# Shaping a minibinder against the BAZ2B DDT domain

The starting design is an 82-residue minibinder that lays a five-stranded sheet across the helices of its target, the DDT domain of chicken bromodomain adjacent to zinc finger domain protein 2B (BAZ2B). All structures and binding effects here are computed predictions, and none is an experimental measurement.

Target sequence: GSTFSDCLMIVQFLRNFGKVLGFDVNTDVPSLSTLQEGLLNIGDSRGEVQDLLVKLVTAAVCDPGL

Starting design: GSEEILIKEKIIEHESKGRKKKVRMRLYKEDDIRILKIRIESESGSSGVMVLRFKVDKNGIYHILLVNASYKNLSEPFLNLK

Predicted structure:
């Protein structure tokens, strides 16, 4: 799907279910625009999106020292 | 097609406000692609499945290849974009 569609799916998932994965929804879930910019590798948003992806995958596998 | 090999599975049960949620997370490997599949089911009937296909390059940078998701009876409103 499109970058917008991908971002929408990620944000919607995290807003509804992020607490269960250990996210603080208000501080750890970026805005849709930040996520879109970061996936397009624009500016400071790239690092924020990378941190989000690392956190999501780490939460899923429970191996933070990998 | 390529073979998906299960690398890791994690099951979490969570309770908030007297309602239980069950989470199943599975990480697969298919060649150099990683696939994260997350299924969440709530006692209230809310559910979600998200499948994230991505690569991690030699510099440790994550590249999303595909996001698929399916949701049922979501209780949270969609994000307010400010």

Binder Ile38, Ile40, Met50 and Tyr71 gather around target Phe13. Binder Met25, Leu36, Phe54 and Tyr62 meet the target helix that runs through Leu53, Val57 and Ala60. Each round mutates the template, meaning the best design so far, and every mutation is in the binder.

## Round 1: Gly48→Ala/Lys82→Gln

Binder Gly48, on strand 4, only grazes target Phe17, and the binder's terminal Lys82 has no regular partner. What do alanine and glutamine do in their places?

Result: The modelled interface improves, and both mutations enter the template. Ala48 rests against target Phe13 and Phe17, while Gln82 remains unengaged. The added methyl probably fills space beside the two rings, although neither mutation is tested alone.

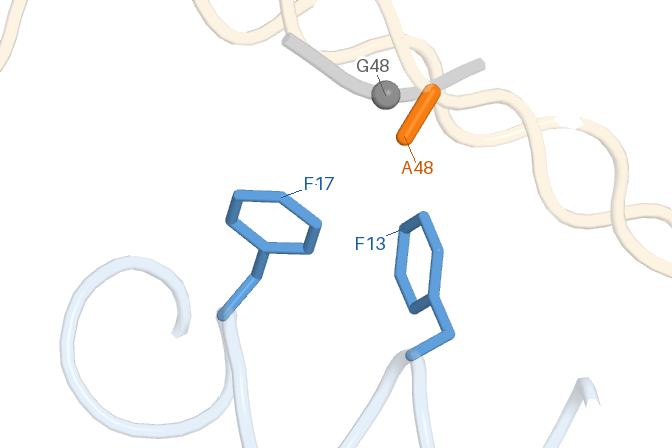
Gly48→Ala beside target Phe13 and Phe17, with the old residue in gray, the new one in orange and the target's residues in blue. Only one of the repeated predictions is pictured each time, with dashes for its possible hydrogen bonds; the text counts only contacts that most of the models share.

## Round 2: Ala48→Phe/Phe54→Met

On strand 4, Ala48 touches target Phe13 and Phe17, and Phe54 touches target Leu53 and Val57. What follows when the first gains a ring and the second loses one?

Result: The pair is predicted to be severely damaging and is dropped. No reliable binding arrangement emerges, so new contacts cannot be described. Phenylalanine may be too large for the space at position 48, but Met54 could also contribute.

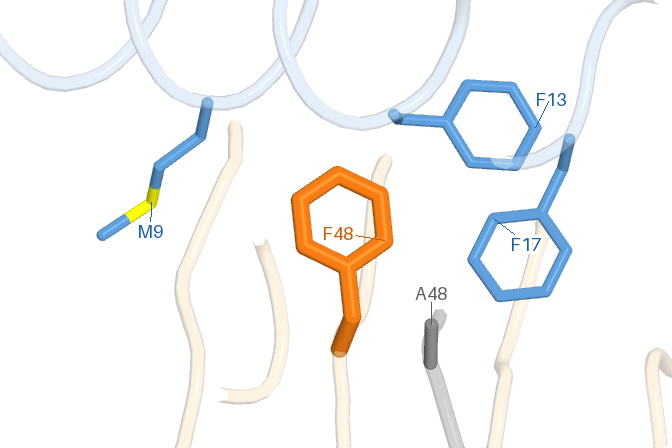
Ala48→Phe with target Met9, Phe13 and Phe17.

## Round 3: Lys21→Leu

Binder Lys21, on strand 2, makes no lasting contact with the target in this template. Does it matter if leucine replaces it?

Result: The mutation is predicted to strengthen binding slightly and is kept. The new leucine meets target Val20, plausibly a better match for a nonpolar side chain than for a charged one. Elsewhere, binder Gln82 gains a hydrogen bond to the backbone of target Asn16.

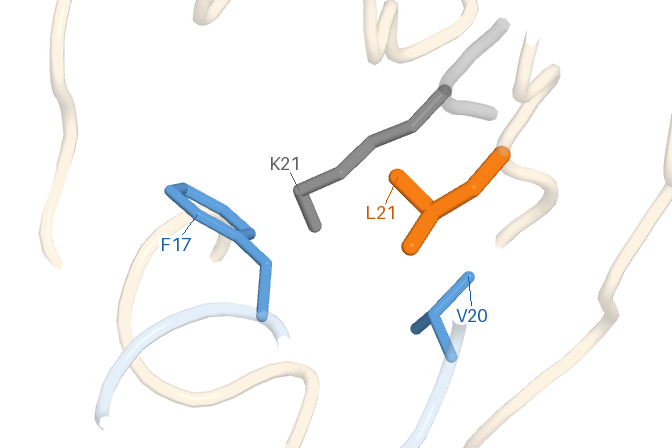
Lys21→Leu near target Phe17 and Val20.

## Round 4: Lys8→Glu

Binder Lys8, on strand 1, lies against target Val61. What does reversing its charge do?

Result: Predicted binding is essentially unchanged, and the template keeps lysine. Glu8 also touches target Val61, which suggests that this contact uses the side chain's carbon stem more than its charged tip.

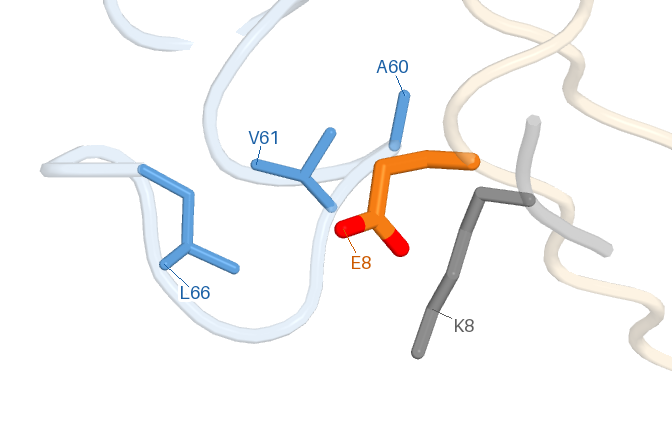
Lys8→Glu with target Ala60, Val61 and Leu66.

## Round 5: Tyr62→Leu

Binder Tyr62, on strand 5, covers target Leu53, Val54 and Val57, and its backbone forms a hydrogen bond with target Gln50. How does leucine compare?

Result: Leucine is predicted to be tolerated, with no gain, so tyrosine stays. Leu62 retains the backbone bond and the contact with target Leu53 but misses both valines. The ring's extra reach appears dispensable.

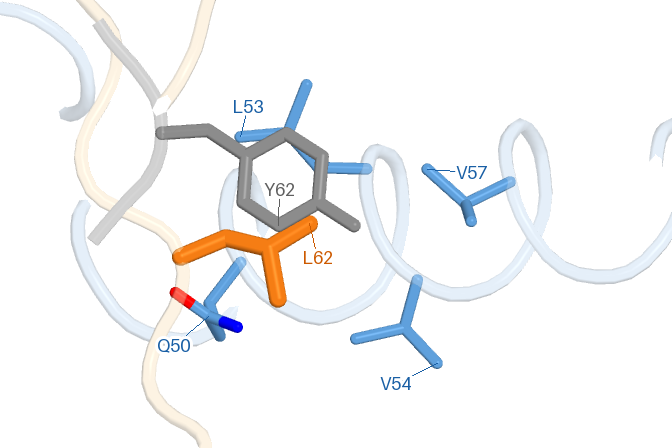
Tyr62→Leu among target Gln50, Leu53, Val54 and Val57.

## Round 6: Phe54→Ile/Ile64→Leu

Binder Phe54 contacts target Val57, while Ile64, on strand 5, contacts target Asp6 and Leu53. What comes of reshaping these two nonpolar side chains?

Result: The pair is predicted to be advantageous and is carried forward. Leu64 sits against target Leu39 and Leu53, Ile54 only brushes target Leu53 and Val57, and binder Leu27 now reaches that valine. Leu64 may benefit from more uniformly nonpolar neighbours, or removing the ring may let the sheet settle; the two effects cannot be separated.

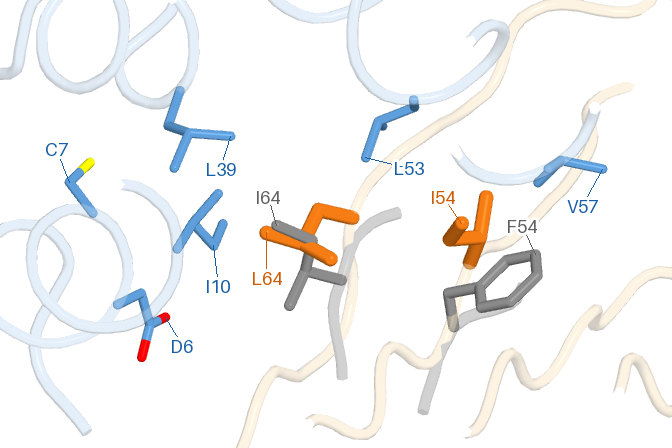
Phe54→Ile/Ile64→Leu with nearby target residues, including Asp6, Leu39, Leu53 and Val57.

## Round 7: Val67→Asn

Binder Val67, on strand 5, touches target Asp6 and Ile10. How does a polar amide fare here?

Result: The modelled interface holds level, and valine remains. Asn67 has only a glancing contact with target Asp6, while binder Leu52 picks up target Ile10, perhaps compensating for the loss.

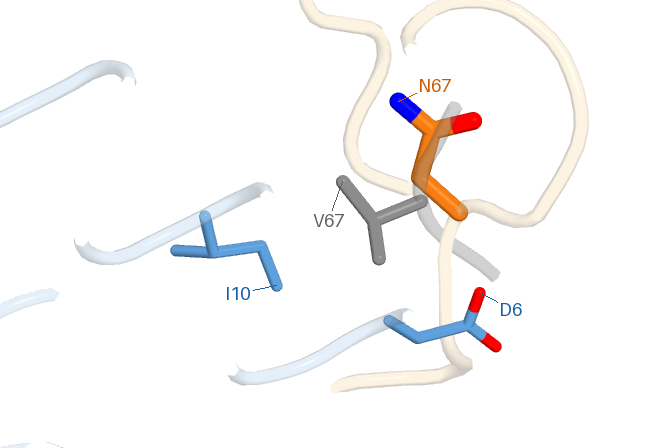
Val67→Asn next to target Asp6 and Ile10.

## Round 8: Lys10→Trp/Ala69→Val

Binder Lys10, on strand 1, hydrogen-bonds to the backbone of target Ala59 and Cys62 and lies along target Ala60, Cys62 and Pro64. Binder Ala69, on strand 5, touches target Met9. What happens when both grow bulkier?

Result: The modelled interface deteriorates sharply, and neither mutation is kept. Trp10 retains only target Pro64, while Val69 still meets target Met9. Lysine's flexible amine suits the exposed carbonyls at a helix end, so losing those bonds is a likely cause, though crowding by Val69 is also possible.

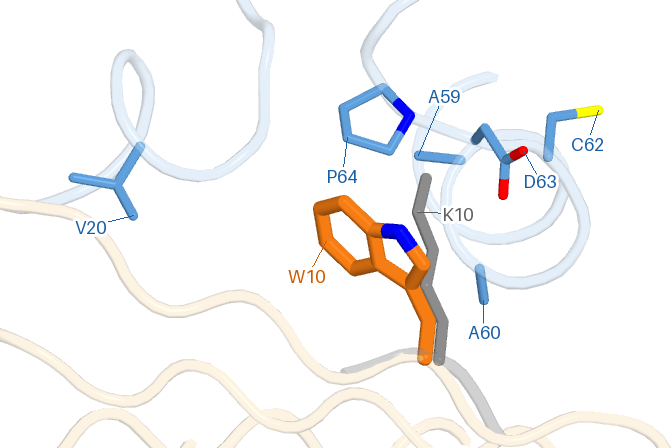
Lys10→Trp with target residues including Ala59, Ala60, Cys62 and Pro64.

## Round 9: Met25→Phe

Binder Met25, on strand 2, nestles against target Leu21, Ala59 and Ala60. Does a rigid ring behave differently?

Result: There is little predicted difference, so the template stands. Phe25 touches the same target residues, suggesting that this patch accepts either large nonpolar side chain.

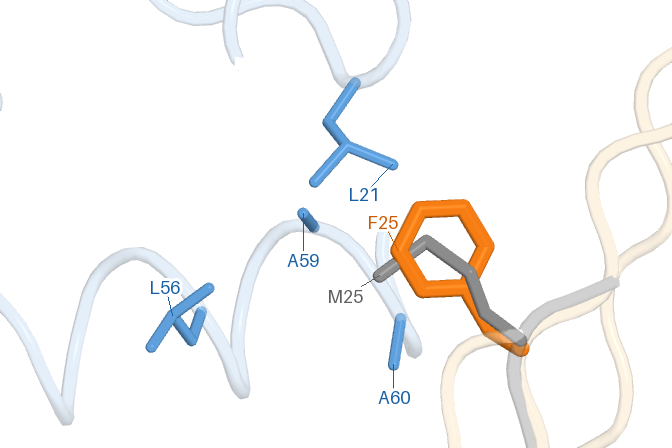
Met25→Phe beside target Leu21, Leu56, Ala59 and Ala60.

## Round 10: Asn68→Asp/Phe78→Leu

Binder Asn68, on strand 5, scarcely reaches target Met9, and Phe78, in a binder loop, leans on target Phe17. What is the effect of an acid at the first position and leucine at the second?

Result: Together they are predicted to be tolerated but are not adopted. Asp68 stays at the margin and Leu78 still meets target Phe17, a contact that apparently needs no aromatic partner.

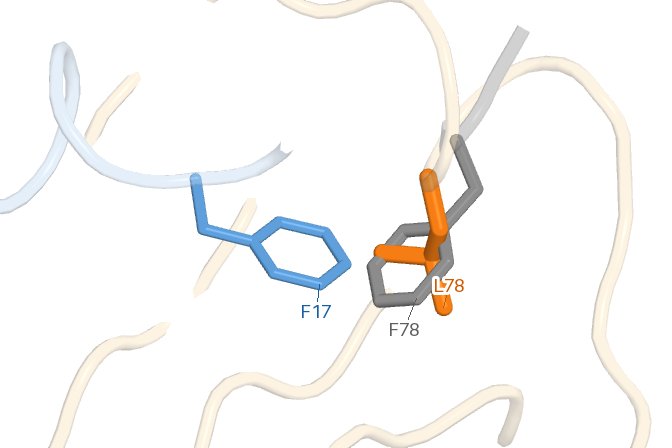
Phe78→Leu next to target Phe17.

## Round 11: Val49→Phe/Tyr62→Val

Binder Val49, on strand 4, only skims target Phe13. Binder Tyr62 spans target Leu53, Val54 and Val57 and bonds through its backbone to target Gln50. What if the first grows and the second shrinks?

Result: The combination is predicted to weaken binding and is set aside. Phe49 still hardly meets the target, and Val62 keeps the backbone bond but loses target Val57. Binder Lys10 and Met25 also both lose hold of target Ala59. Since leucine at position 62 gives up target Val57 without penalty, these more distant losses may matter more, and either mutation could cause them.

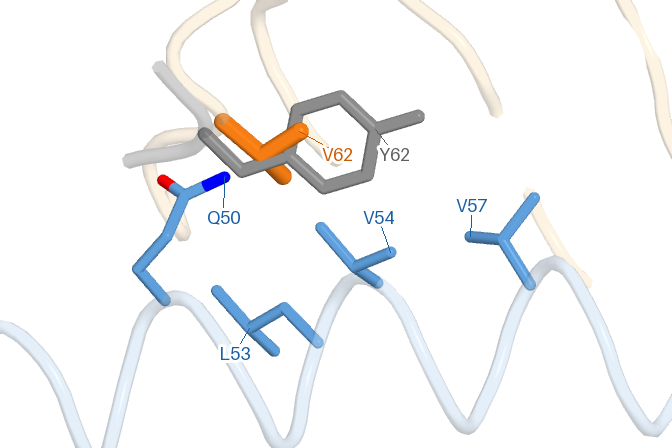
Tyr62→Val with target Gln50, Leu53, Val54 and Val57.

## Round 12: Ile40→Trp/Phe78→Arg

Binder Ile40, on strand 3, presses against target Phe13 and Phe17, and binder Phe78 shares the latter ring. How do tryptophan and arginine fare there?

Result: Predicted binding weakens greatly, and the template is retained. Trp40 touches only target Phe17, while Arg78 leaves that ring and makes a backbone hydrogen bond to target Gln12. Binder Ile38 loses target Leu21, and binder Tyr71 loses target Phe13. The large indole may displace its neighbours, though arginine also removes nonpolar cover.

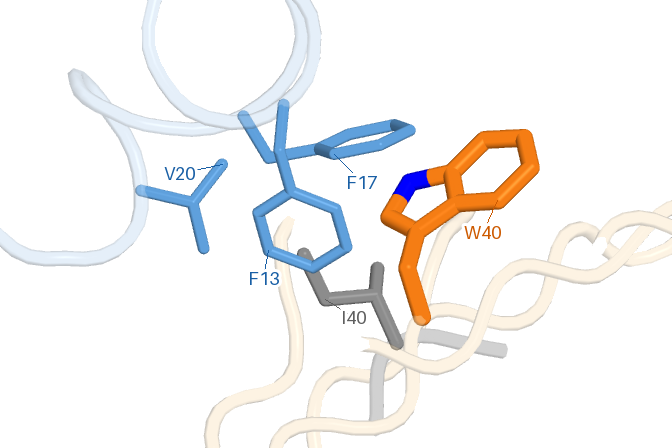
Ile40→Trp near target Phe13, Phe17 and Val20.

## Round 13: Ile61→Lys/Tyr62→Leu

Binder Ile61 makes only faint contact with target Gln50, the backbone partner of binder Tyr62, whose ring lies over target Leu53, Val54 and Val57. What does a lysine and leucine pair do here?

Result: The modelled interface neither improves nor deteriorates appreciably, leaving the template as it is. Lys61 remains peripheral, which probably makes its charge easy to accommodate. Leu62 preserves the backbone bond and contacts with target Leu53 and Val54.

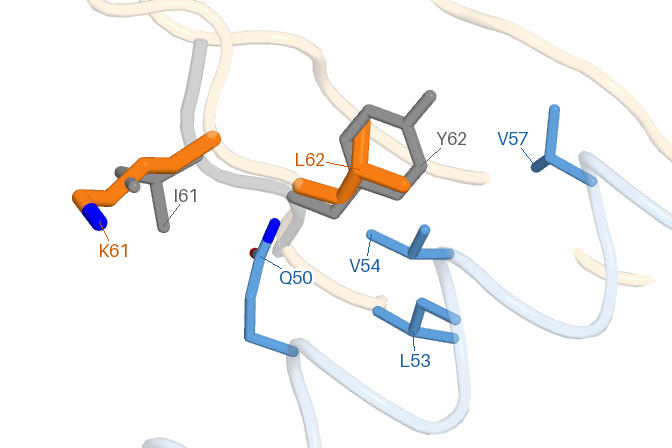
Ile61→Lys/Tyr62→Leu alongside target Gln50, Leu53, Val54 and Val57.

## Round 14: Ile38→Met

Binder Ile38, on strand 3, bridges target Phe13 and Leu21. Does an unbranched side chain change anything?

Result: The swap is predicted to be neutral, and isoleucine stays. Met38 bridges the same residues, so nonpolar character at roughly this size seems to count for more than branching.

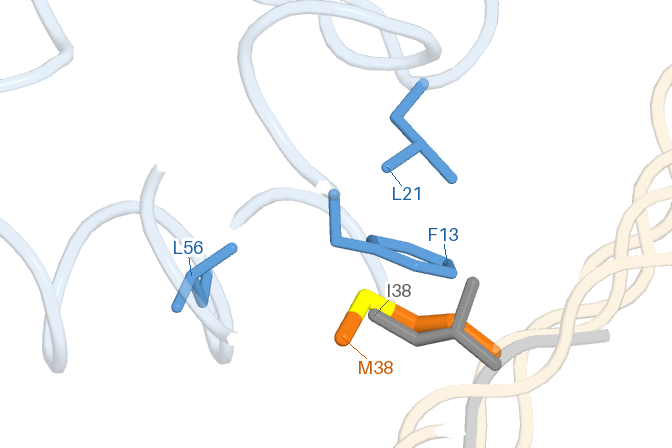
Ile38→Met with target Phe13, Leu21 and Leu56.

## Round 15: Ile40→Trp/Val67→Asn

Binder Ile40 contacts target Phe13 and Phe17, and binder Val67 contacts target Asp6 and Ile10. How does tryptophan at position 40 behave when paired with asparagine at 67?

Result: A large deterioration appears in the modelled interface, and the pair is discarded. Trp40 touches both target rings, but the binder shifts, Asn67 merely grazes target Thr3, and binder Ile38 again loses target Leu21. Because Val67→Asn alone is tolerated, tryptophan's bulk is the likelier cause.

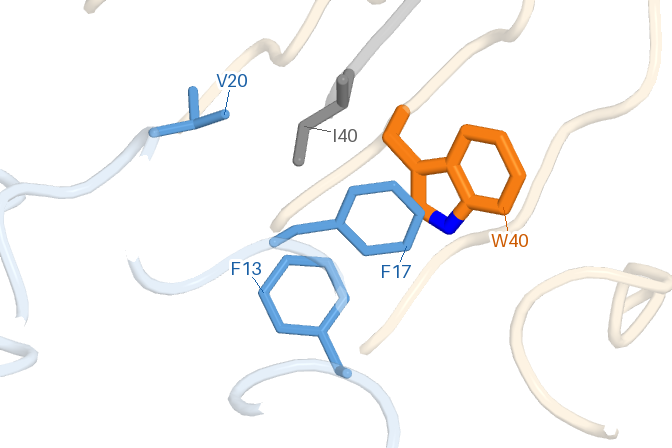
Ile40→Trp beside target Phe13, Phe17 and Val20.

## Round 16: Tyr62→Leu

Binder Tyr62 still contacts target Gln50, Leu53, Val54 and Val57. How does leucine alone compare now that the template carries Ile54 and Leu64?

Result: Once more it is predicted to be tolerated without benefit, and tyrosine is kept. Leu62 maintains the backbone bond and touches target Gln50, Leu53 and Val54, which apparently suffices without target Val57.

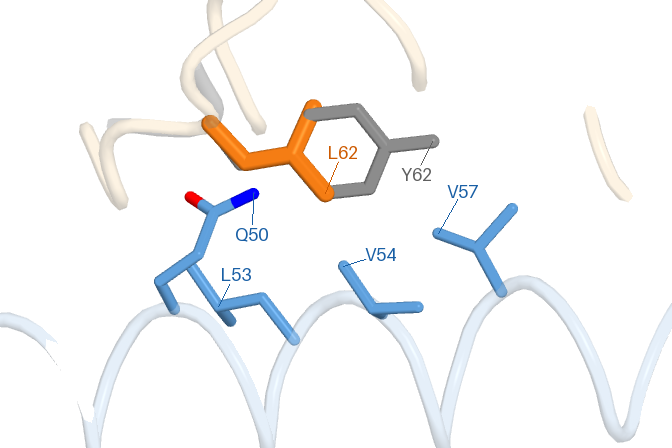
Tyr62→Leu facing target Gln50, Leu53, Val54 and Val57.

## The best design and what the target wants

The best design is the template from round 6, carrying Lys21→Leu/Gly48→Ala/Phe54→Ile/Ile64→Leu/Lys82→Gln. Its modelled interface is far better than that of the starting design, and is predicted with moderate confidence.

Final design: GSEEILIKEKIIEHESKGRKLKVRMRLYKEDDIRILKIRIESESGSSAVMVLRIKVDKNGIYHLLLVNASYKNLSEPFLNLQ

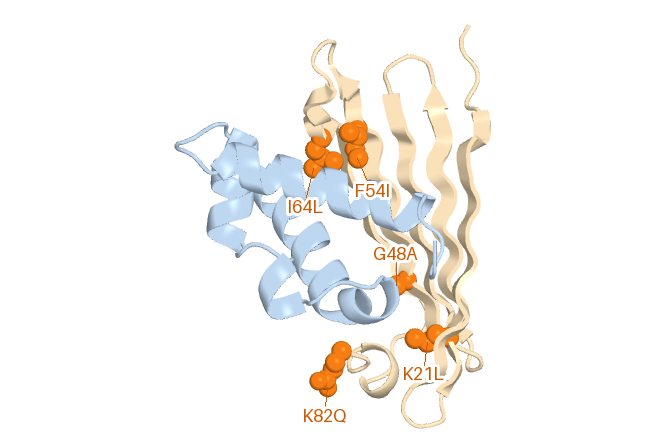
The whole final complex, with the target in pale blue, the binder in pale orange and the side chains that differ from the start as orange spheres.

The predictions favor a nonpolar sheet face with carefully sized side chains. Around target Phe13 and Phe17, this means a small residue such as alanine at binder position 48 and medium-sized ones at 38, 40 and 50. Against target Leu39 and Leu53 they favor binder Leu64, tested only together with Ile54. Binder Lys10 adds hydrogen bonds to the target backbone at a helix end and appears worth preserving. Leucine at binder position 21 offers a slight predicted gain, though its contact does not persist in the final model.

Several binder positions allow alternatives in the models: methionine or phenylalanine at 25, isoleucine or methionine at 38, tyrosine or leucine at 62, and phenylalanine or leucine at 78. The charged or polar replacements tried at 8, 61, 67 and 68 make little difference.

The predictions argue most clearly against tryptophan at binder position 40. They also disfavor Ala48→Phe/Phe54→Met, Lys10→Trp/Ala69→Val and, less strongly, Val49→Phe/Tyr62→Val, although responsibility within each pair is unresolved. Overall, they favor covering the target's two phenylalanines closely without crowding them.